The surface this binder covers is built from helices and loops, with a hydrophobic patch of tryptophan and proline flanked by arginines and other polar side chains. It belongs to the target, a DUF6782 domain-containing protein from Actinomyces.

Target sequence: MIDPVDRRESALLAVAHSYGVTVHRADLLPGERGRFEASQSRILISRGLTVGQEVATLAHEVVHARRGDDGHQEAAVERFVDEEAARLIITAAAYRDAEQVEGPDLWGIARHLDVTPGLVLAWQRAARRLPAILAS

Starting minibinder, 72 residues: MNYDDPEYSKEYQEAFEEYKKLLRKLFKKGFSVSKAMNKTRKKQHKKAKKKGLPKSFVNYVLDQAKDHVLAE

Predicted starting complex, target first:
């Protein structure tokens, strides 16, 4: 069971719970940060992740849980899941503020938002496909 | 798993491991978090400039390394 140290983690755990999904730490394969196991209604999160990595990973697995994905997913599906996870974590307002301070600097924006650069890239892709230029 | 993620790059993984090692050494020597971070940041900014890597890369990876080491 995960003890959240970040408000975003707390929110994501509540969402997982609303689907009847439990979240656990586990020793996963090298390079594997998280996994959703549909048959056991559980999310596994790797040990040793940073806060930003854990938030991004948990969001990704929560999206799989919402979708009901079972087993291996194709690269395009994984990319879409990342885009949806980014929308859960990064608001348009927060992104705008980060870019205003940091400029169009991937690493700077990721640092400002305390997320992974991969999640920032996913957010940018989603915004280009679905220009939801809404205040907050 | 998305292997196109910048955090899976060789450059990122090597920096992350190196920065963790440097921070652990400084903490063992009795440096505060603030002092260890400043010392490492200054050194790595100079190194990154020579390698053509942006300072923002160093800043991001160093924060990640710090968070990881402090959570140990």
């Amino acid at each position: 069971m995960i003890d959240p140290v970040d408000r975003r983690e707390s929110a994501l755990l509540a969402v997982a719970h609303s689907y009847g999904v439990t979240v656990h730490r586990a020793d996963l394969l090298p390079g594997e940060r998280g996994r959703f196991e549909a048959s056991q209604s559980r999310i596994l999160i790797s040990r040793g992740l940073t806060v930003g990595q854990e938030v991004a990973t948990l969001a990704h697995e929560v999206v799989h849980a919402r979708r009901g994905d079972d087993g291996h997913q194709e690269a395009a599906v994984e990319r879409f899941v990342d885009e949806e996870a980014a929308r859960l974590i990064i608001t348009a307002a927060a992104y705008r503020d980060a870019e205003q301070v940091e400029g169009p600097d991937l690493w700077g924006i990721a640092r400002h938002l305390d997320v992974t650069p991969g999640l920032v890239l996913a957010w940018q892709r989603a915004a280009r496909r679905l220009p939801a230029i809404l205040a907050s | 798993m998305n292997y196109d993620d910048p955090e899976y790059s060789k450059e990122y993984q090597e920096a992350f491991e190196e920065y963790k090692k440097l921070l652990r050494k400084l903490f063992k020597k009795g440096f505060s978090v603030s002092k260890a971070m400043n010392k490492t940041r200054k050194k790595q900014h100079k190194k990154a400039k020579k390698k053509g890597l942006p300072k923002s890369f160093v800043n991001y990876v160093l924060d990640q390394a710090k968070d990881h080491v402090l959570a140990e």

Every structure and binding effect here is a computer prediction, with nothing measured. Each design is compared with the parent sequence, the best one up to that point. Residues are the binder's unless identified as the target's.

What does Asn59→Asp + Val61→Ala do?

Result: The design ranks higher and becomes the parent sequence. In helix 3, Asp59 rests against target Arg111 as Asn59 did, and its negative charge plausibly suits that neighbour. Position 61 has no lasting target contact before or after, while loop residue Asp5 gains a hydrogen bond to the backbone of target Gly118. Either substitution could be responsible.

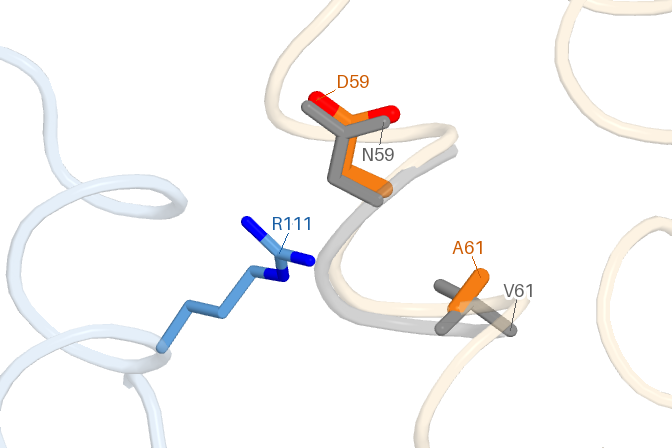
Asn59→Asp + Val61→Ala with target Arg111, showing old side chains in gray, new ones in orange and the target's in blue. In every panel, a dashed line is a polar contact in that particular model; some don't hold up in repeat predictions, and the text doesn't count them.

How does Glu7→Phe + Leu22→Lys fare?

Result: It comes out far behind in the prediction. Glu7, in the N-terminal loop, forms a salt bridge with target Arg33 and a hydrogen bond with target Gln53. Phenylalanine lies against the target's Gln53 and Pro117 but makes neither bond, a likely cost. Position 22, in helix 1, stays off the interface.

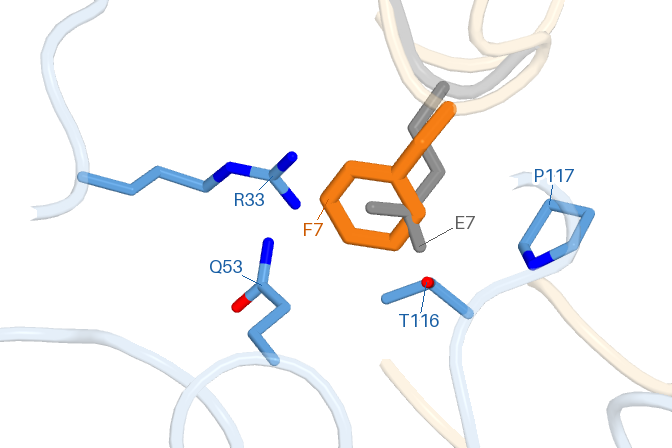
Glu7→Phe with target Arg33, Gln53, Thr116 and Pro117.

What about Phe57→Met + His68→Tyr?

Result: The ranking is about level, and the parent sequence stays. In helix 3, methionine takes over the ring's contact with target Trp107, and Tyr68 settles against target Gly48, which histidine only grazes. The added contact brings no evident gain.

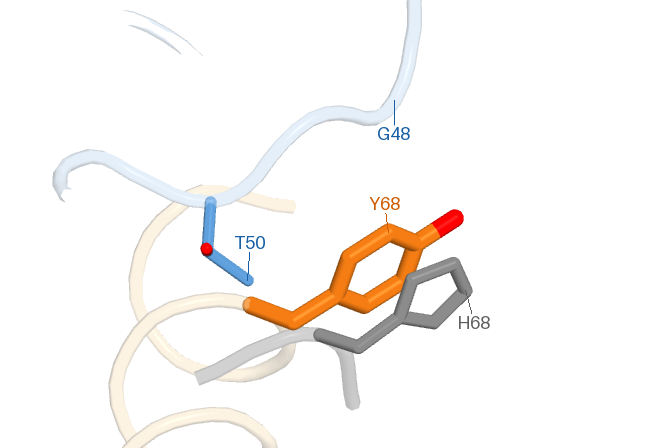
His68→Tyr with target Gly48 and Thr50.

Where does Asn2→Lys + Tyr12→Val rank?

Result: Far lower, with no reliable placement on the target. In the parent sequence, loop residue Asn2 hydrogen-bonds to target Asp82, and Tyr12 in helix 1 leans on target Trp107. Valine may be too short to reach the tryptophan, though the lysine could also contribute.

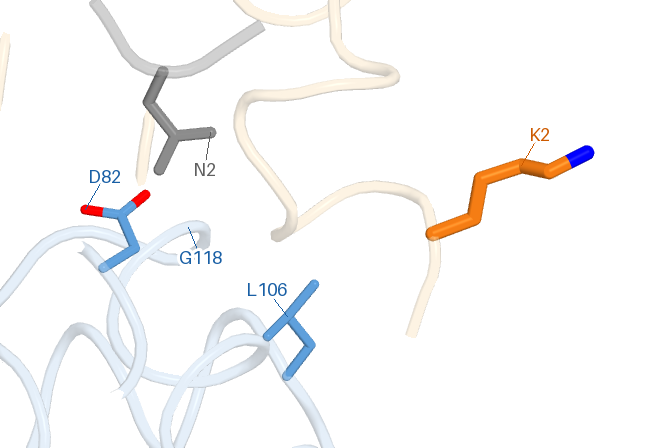
Asn2→Lys overlaid on the parent pose, with target Asp82, Leu106 and Gly118.

What follows from Met1→Tyr + Tyr60→Phe?

Result: The design roughly ties with the parent sequence and is not kept. Phe60, in helix 3, meets the same target residues as tyrosine (Trp107, Ala110, Arg111 and Pro117), suggesting that the hydroxyl is dispensable. Position 1 still touches target Glu32 and hydrogen-bonds through its backbone to target Glu78.

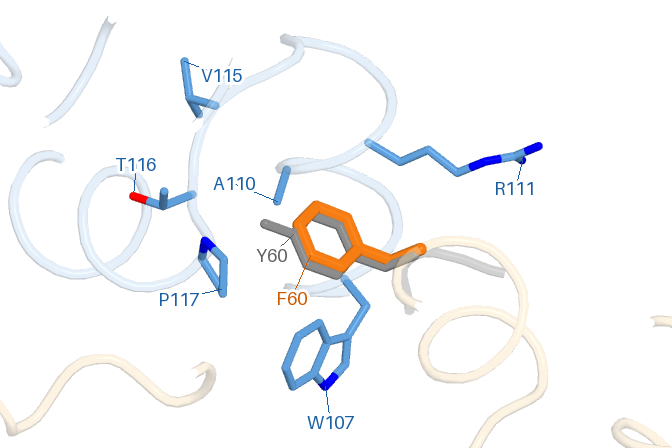
Tyr60→Phe with target Trp107, Ala110, Arg111 and Pro117.

How does Phe57→Asp + Asp63→Gln compare?

Result: It falls far behind in the prediction, and its binding position is uncertain. In helix 3, a charge replaces the ring that lies on target Trp107, and a neutral amide replaces the acid paired with target Arg111. Both are plausible penalties.

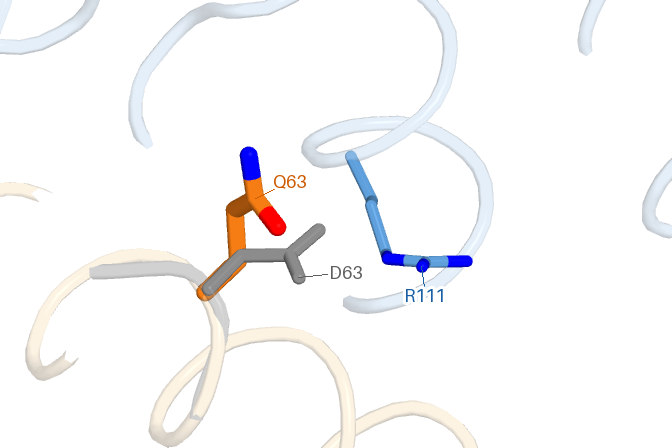
Asp63→Gln overlaid on the parent pose, with target Arg111.

What happens with Met1→Ala + Tyr60→Arg?

Result: This design ranks far lower and yields no dependable complex. Arginine would put a positive charge beside target Arg111, where the Tyr60 ring normally sits, so repulsion and lost packing may be involved. Alanine also shortens the side chain next to target Glu32.

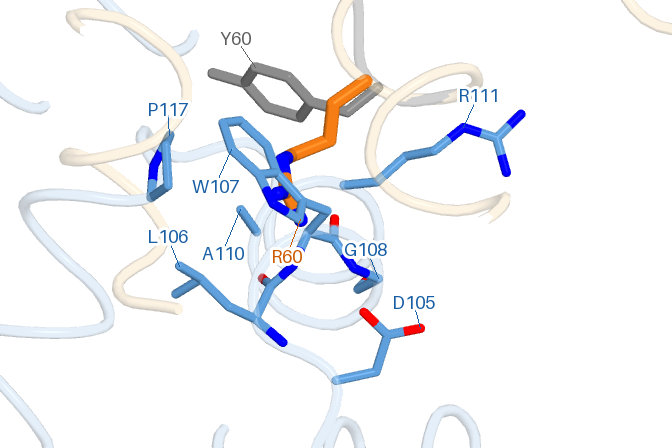
Tyr60→Arg overlaid on the parent pose, with target Trp107, Ala110, Arg111 and Pro117.

And Pro6→Ala + Glu7→Asp?

Result: The pair comes out far behind in the prediction. Ala6 still meets the target's Trp107 and Pro117 but loses its Leu121. Asp7 keeps the salt bridge to target Arg33 but drops the hydrogen bond to target Gln53, and neighbouring loop contacts rearrange. Proline's rigidity, glutamate's reach or both may matter.

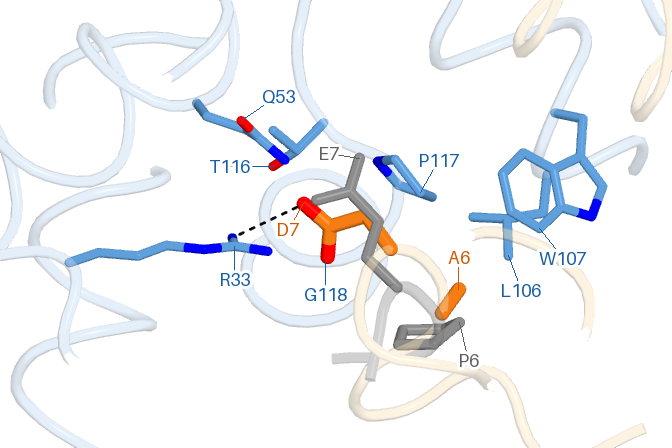
Pro6→Ala + Glu7→Asp with target Arg33, Gln53, Trp107 and Pro117.

What is the effect of Tyr8→Phe + His68→Asp?

Result: The design ranks lower. In the loop, Phe8 stays against target Arg33 but loses tyrosine's packing and hydrogen bond at the backbone of target Gly31. Asp68, like histidine, only brushes target Gly48. These contacts do not settle which substitution carries the cost.

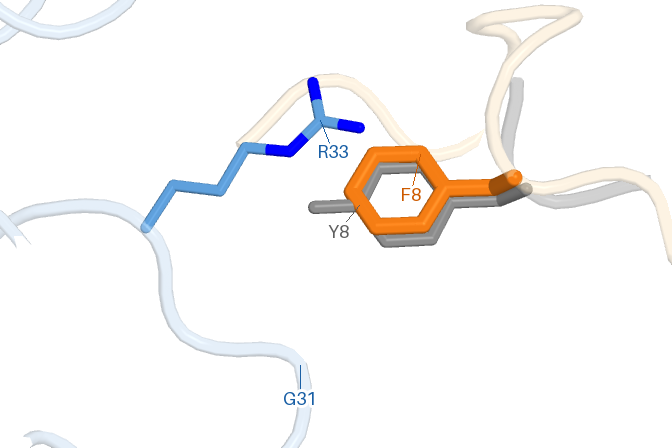
Tyr8→Phe with target Gly31 and Arg33.

How does Tyr3→Asn + Asp5→Ser turn out?

Result: It ranks about the same, so the parent sequence is retained. Asn3 just reaches target Gly31, while Ser5 gives up aspartate's bonds to the target's Arg33 and Gly118. Among other shifts, Glu7 trades its hydrogen bond to target Gln53 for ones to target Thr116 and Gly118, so losses and gains may cancel.

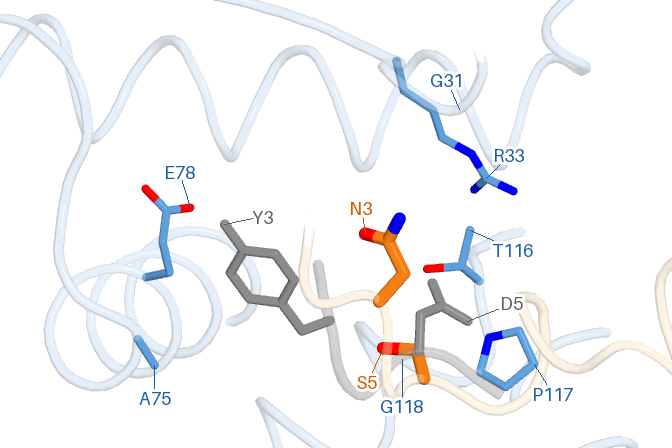
Tyr3→Asn + Asp5→Ser with target Gly31, Arg33 and Gly118.

What about Tyr8→Met + His68→Tyr?

Result: This design comes out ahead in the prediction and becomes the parent sequence. Met8 only skims target Arg33, with no bond to target Gly31, and Tyr68 lightly touches the target's Gly48 and Thr50. Asp4 gains a salt bridge to target Arg125, while Glu7 loses its bridge to target Arg33 and Asp5 leaves target Gly118. The contacts offer no clear explanation for the gain.

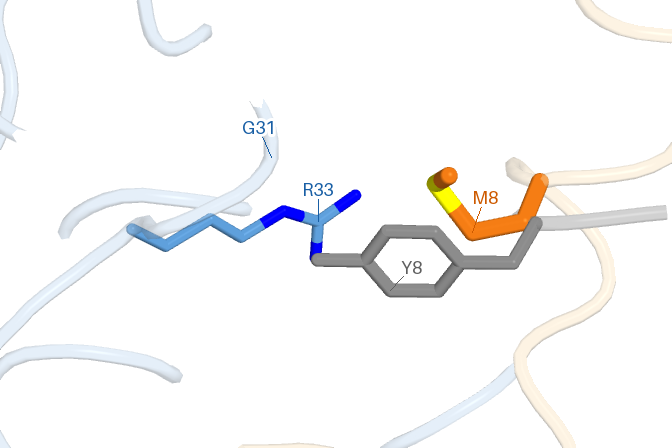
Tyr8→Met with target Gly31 and Arg33.

Where does Glu7→Lys + Phe16→Trp rank?

Result: Far lower than the new parent sequence, without a convincing bound position. Lysine reverses the charge of a residue that bonds to target Gln53 and lies near target Arg33, which probably disfavours it. In helix 1, tryptophan may also crowd the spot where Phe16 meets target Thr50.

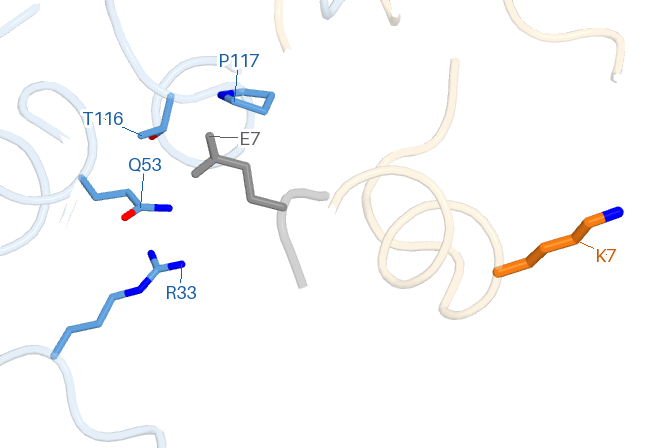
Glu7→Lys overlaid on the parent pose, with target Arg33, Gln53, Thr116 and Pro117.

What does Asp4→Gln + Asp63→Lys do?

Result: It puts the design far behind in the prediction, and the binder docks differently. Gln4 has no stable contact, and Lys63 pairs with target Asp82 instead of target Arg111. The original salt bridges, to the target's Arg125 and Arg111, may help orient the binder.

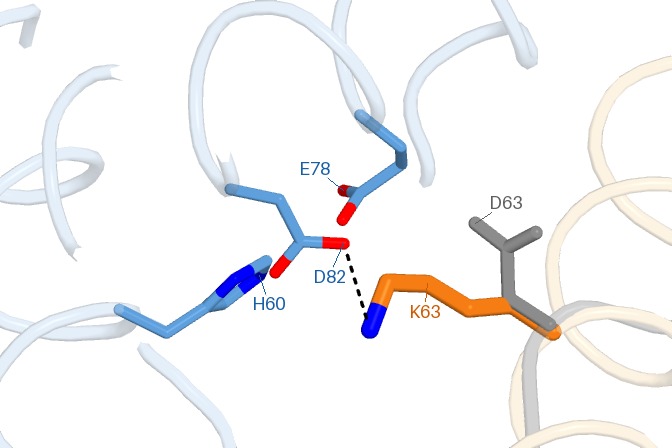
Asp63→Lys with target His60, Glu78 and Asp82, the parent overlaid on the new pose.

How does Tyr12→Thr + Ser56→Met fare?

Result: It ranks far lower and cannot be placed with confidence. Both original residues flank target Trp107, and Ser56, in helix 3, hydrogen-bonds to target Asp105. Threonine offers less surface than a ring, and methionine adds bulk while removing a hydroxyl. Either could disturb this patch.

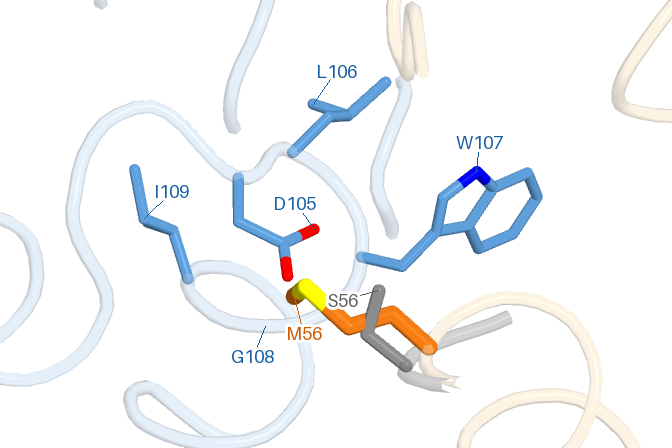
Ser56→Met overlaid on the parent pose, with target Asp105 and Trp107.

And Tyr12→Ile + Asp59→Glu?

Result: The prediction leaves this design far behind, with no trustworthy pose. Glutamate lengthens the side chain beside target Arg111 but preserves its charge, whereas isoleucine removes a ring from target Trp107. All three designs with a smaller, branched residue at position 12 fare alike, which implicates Tyr12, although each carries a second substitution.

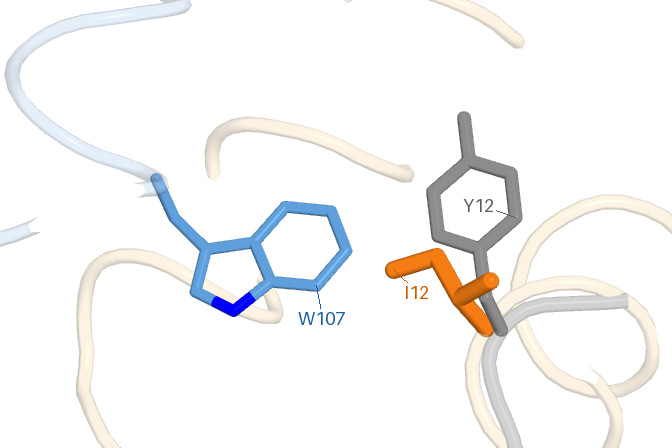
Tyr12→Ile overlaid on the parent pose, with target Trp107.

What happens with Asn2→Asp + Glu7→Phe?

Result: The design ranks far lower, and the binder shifts. Position 2 remains peripheral, but Phe7 holds none of glutamate's contacts with the target's Gln53, Thr116 and Pro117. Asp4 and Asp5 lose their salt bridges and Pro6 leaves target Trp107, suggesting that Glu7 helps seat the whole loop.

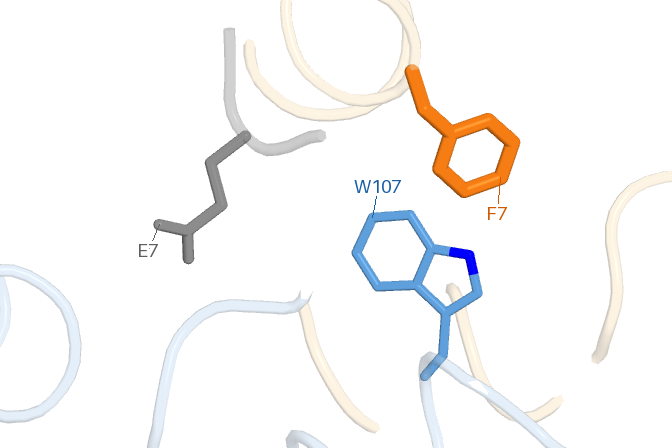
Glu7→Phe with target Trp107, the parent overlaid on the new pose.

How does Asn2→Val + Tyr60→Met compare?

Result: It comes out far behind in the prediction. Met60 touches the same target residues as tyrosine, and Val2 gives up only faint contacts. Elsewhere, Asp4 loses target Arg125 while Glu7 and Asp59 gain salt bridges. The contacts do not explain so large a drop, though a flexible chain may fill the site less well than a ring.

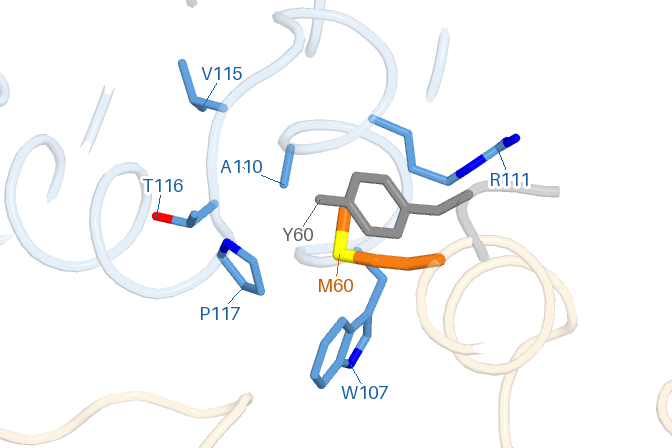
Tyr60→Met with target Trp107, Ala110, Arg111 and Pro117.

What follows from Tyr3→Asp + Ser56→Thr?

Result: A far lower rank, with the binding position in doubt. Threonine keeps a hydroxyl, but its extra methyl may not fit where Ser56 meets the target's Asp105 and Trp107. Tyr3 has no persistent target contact, although another acid could unsettle an already acidic loop.

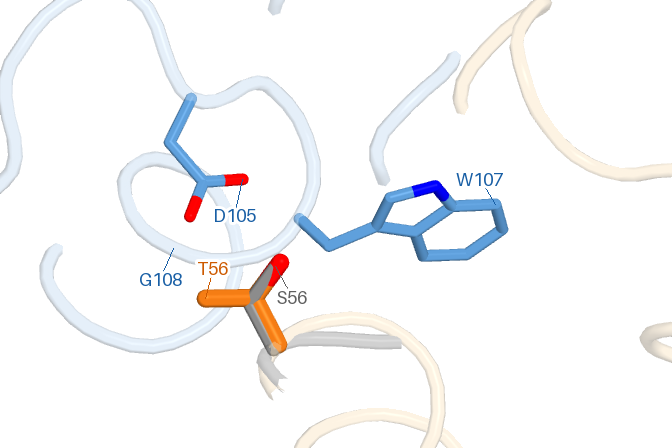
Ser56→Thr overlaid on the parent pose, with target Asp105, Trp107 and Gly108.

The best design overall carries Tyr8→Met + Asn59→Asp + Val61→Ala + His68→Tyr. It ranks far higher than the starting design, and its interface is predicted with confidence.

Final sequence: MNYDDPEMSKEYQEAFEEYKKLLRKLFKKGFSVSKAMNKTRKKQHKKAKKKGLPKSFVDYALDQAKDYVLAE

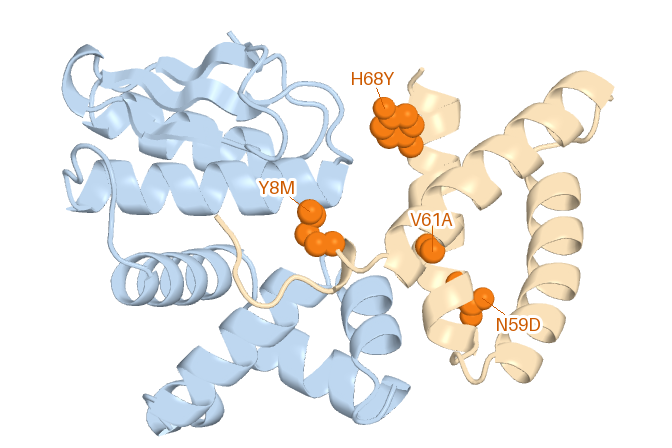
The final complex, with the target pale blue, the binder pale orange and side chains that differ from the start as orange spheres.

What does this target want from a binder?

The predictions favor close packing around target Trp107, supplied by Pro6, Tyr12, Ser56, Phe57 and Tyr60. They point to rings at positions 12 and 60, where the latter can be tyrosine or phenylalanine, a hydrophobic residue such as phenylalanine or methionine at 57, and a small serine at 56 to bond with target Asp105. Around this core they favor acids: Asp4 for target Arg125, Asp5 for target Arg33 (though serine is tolerated), Glu7 for target Gln53, and Asp59 and Asp63 for target Arg111.

Since the substitutions come in pairs, each preference is an inference. On that basis, the predictions argue against replacing Pro6 or Glu7, shrinking Tyr12, enlarging Ser56, placing a charge at 57 or 60, and removing the acid at 63.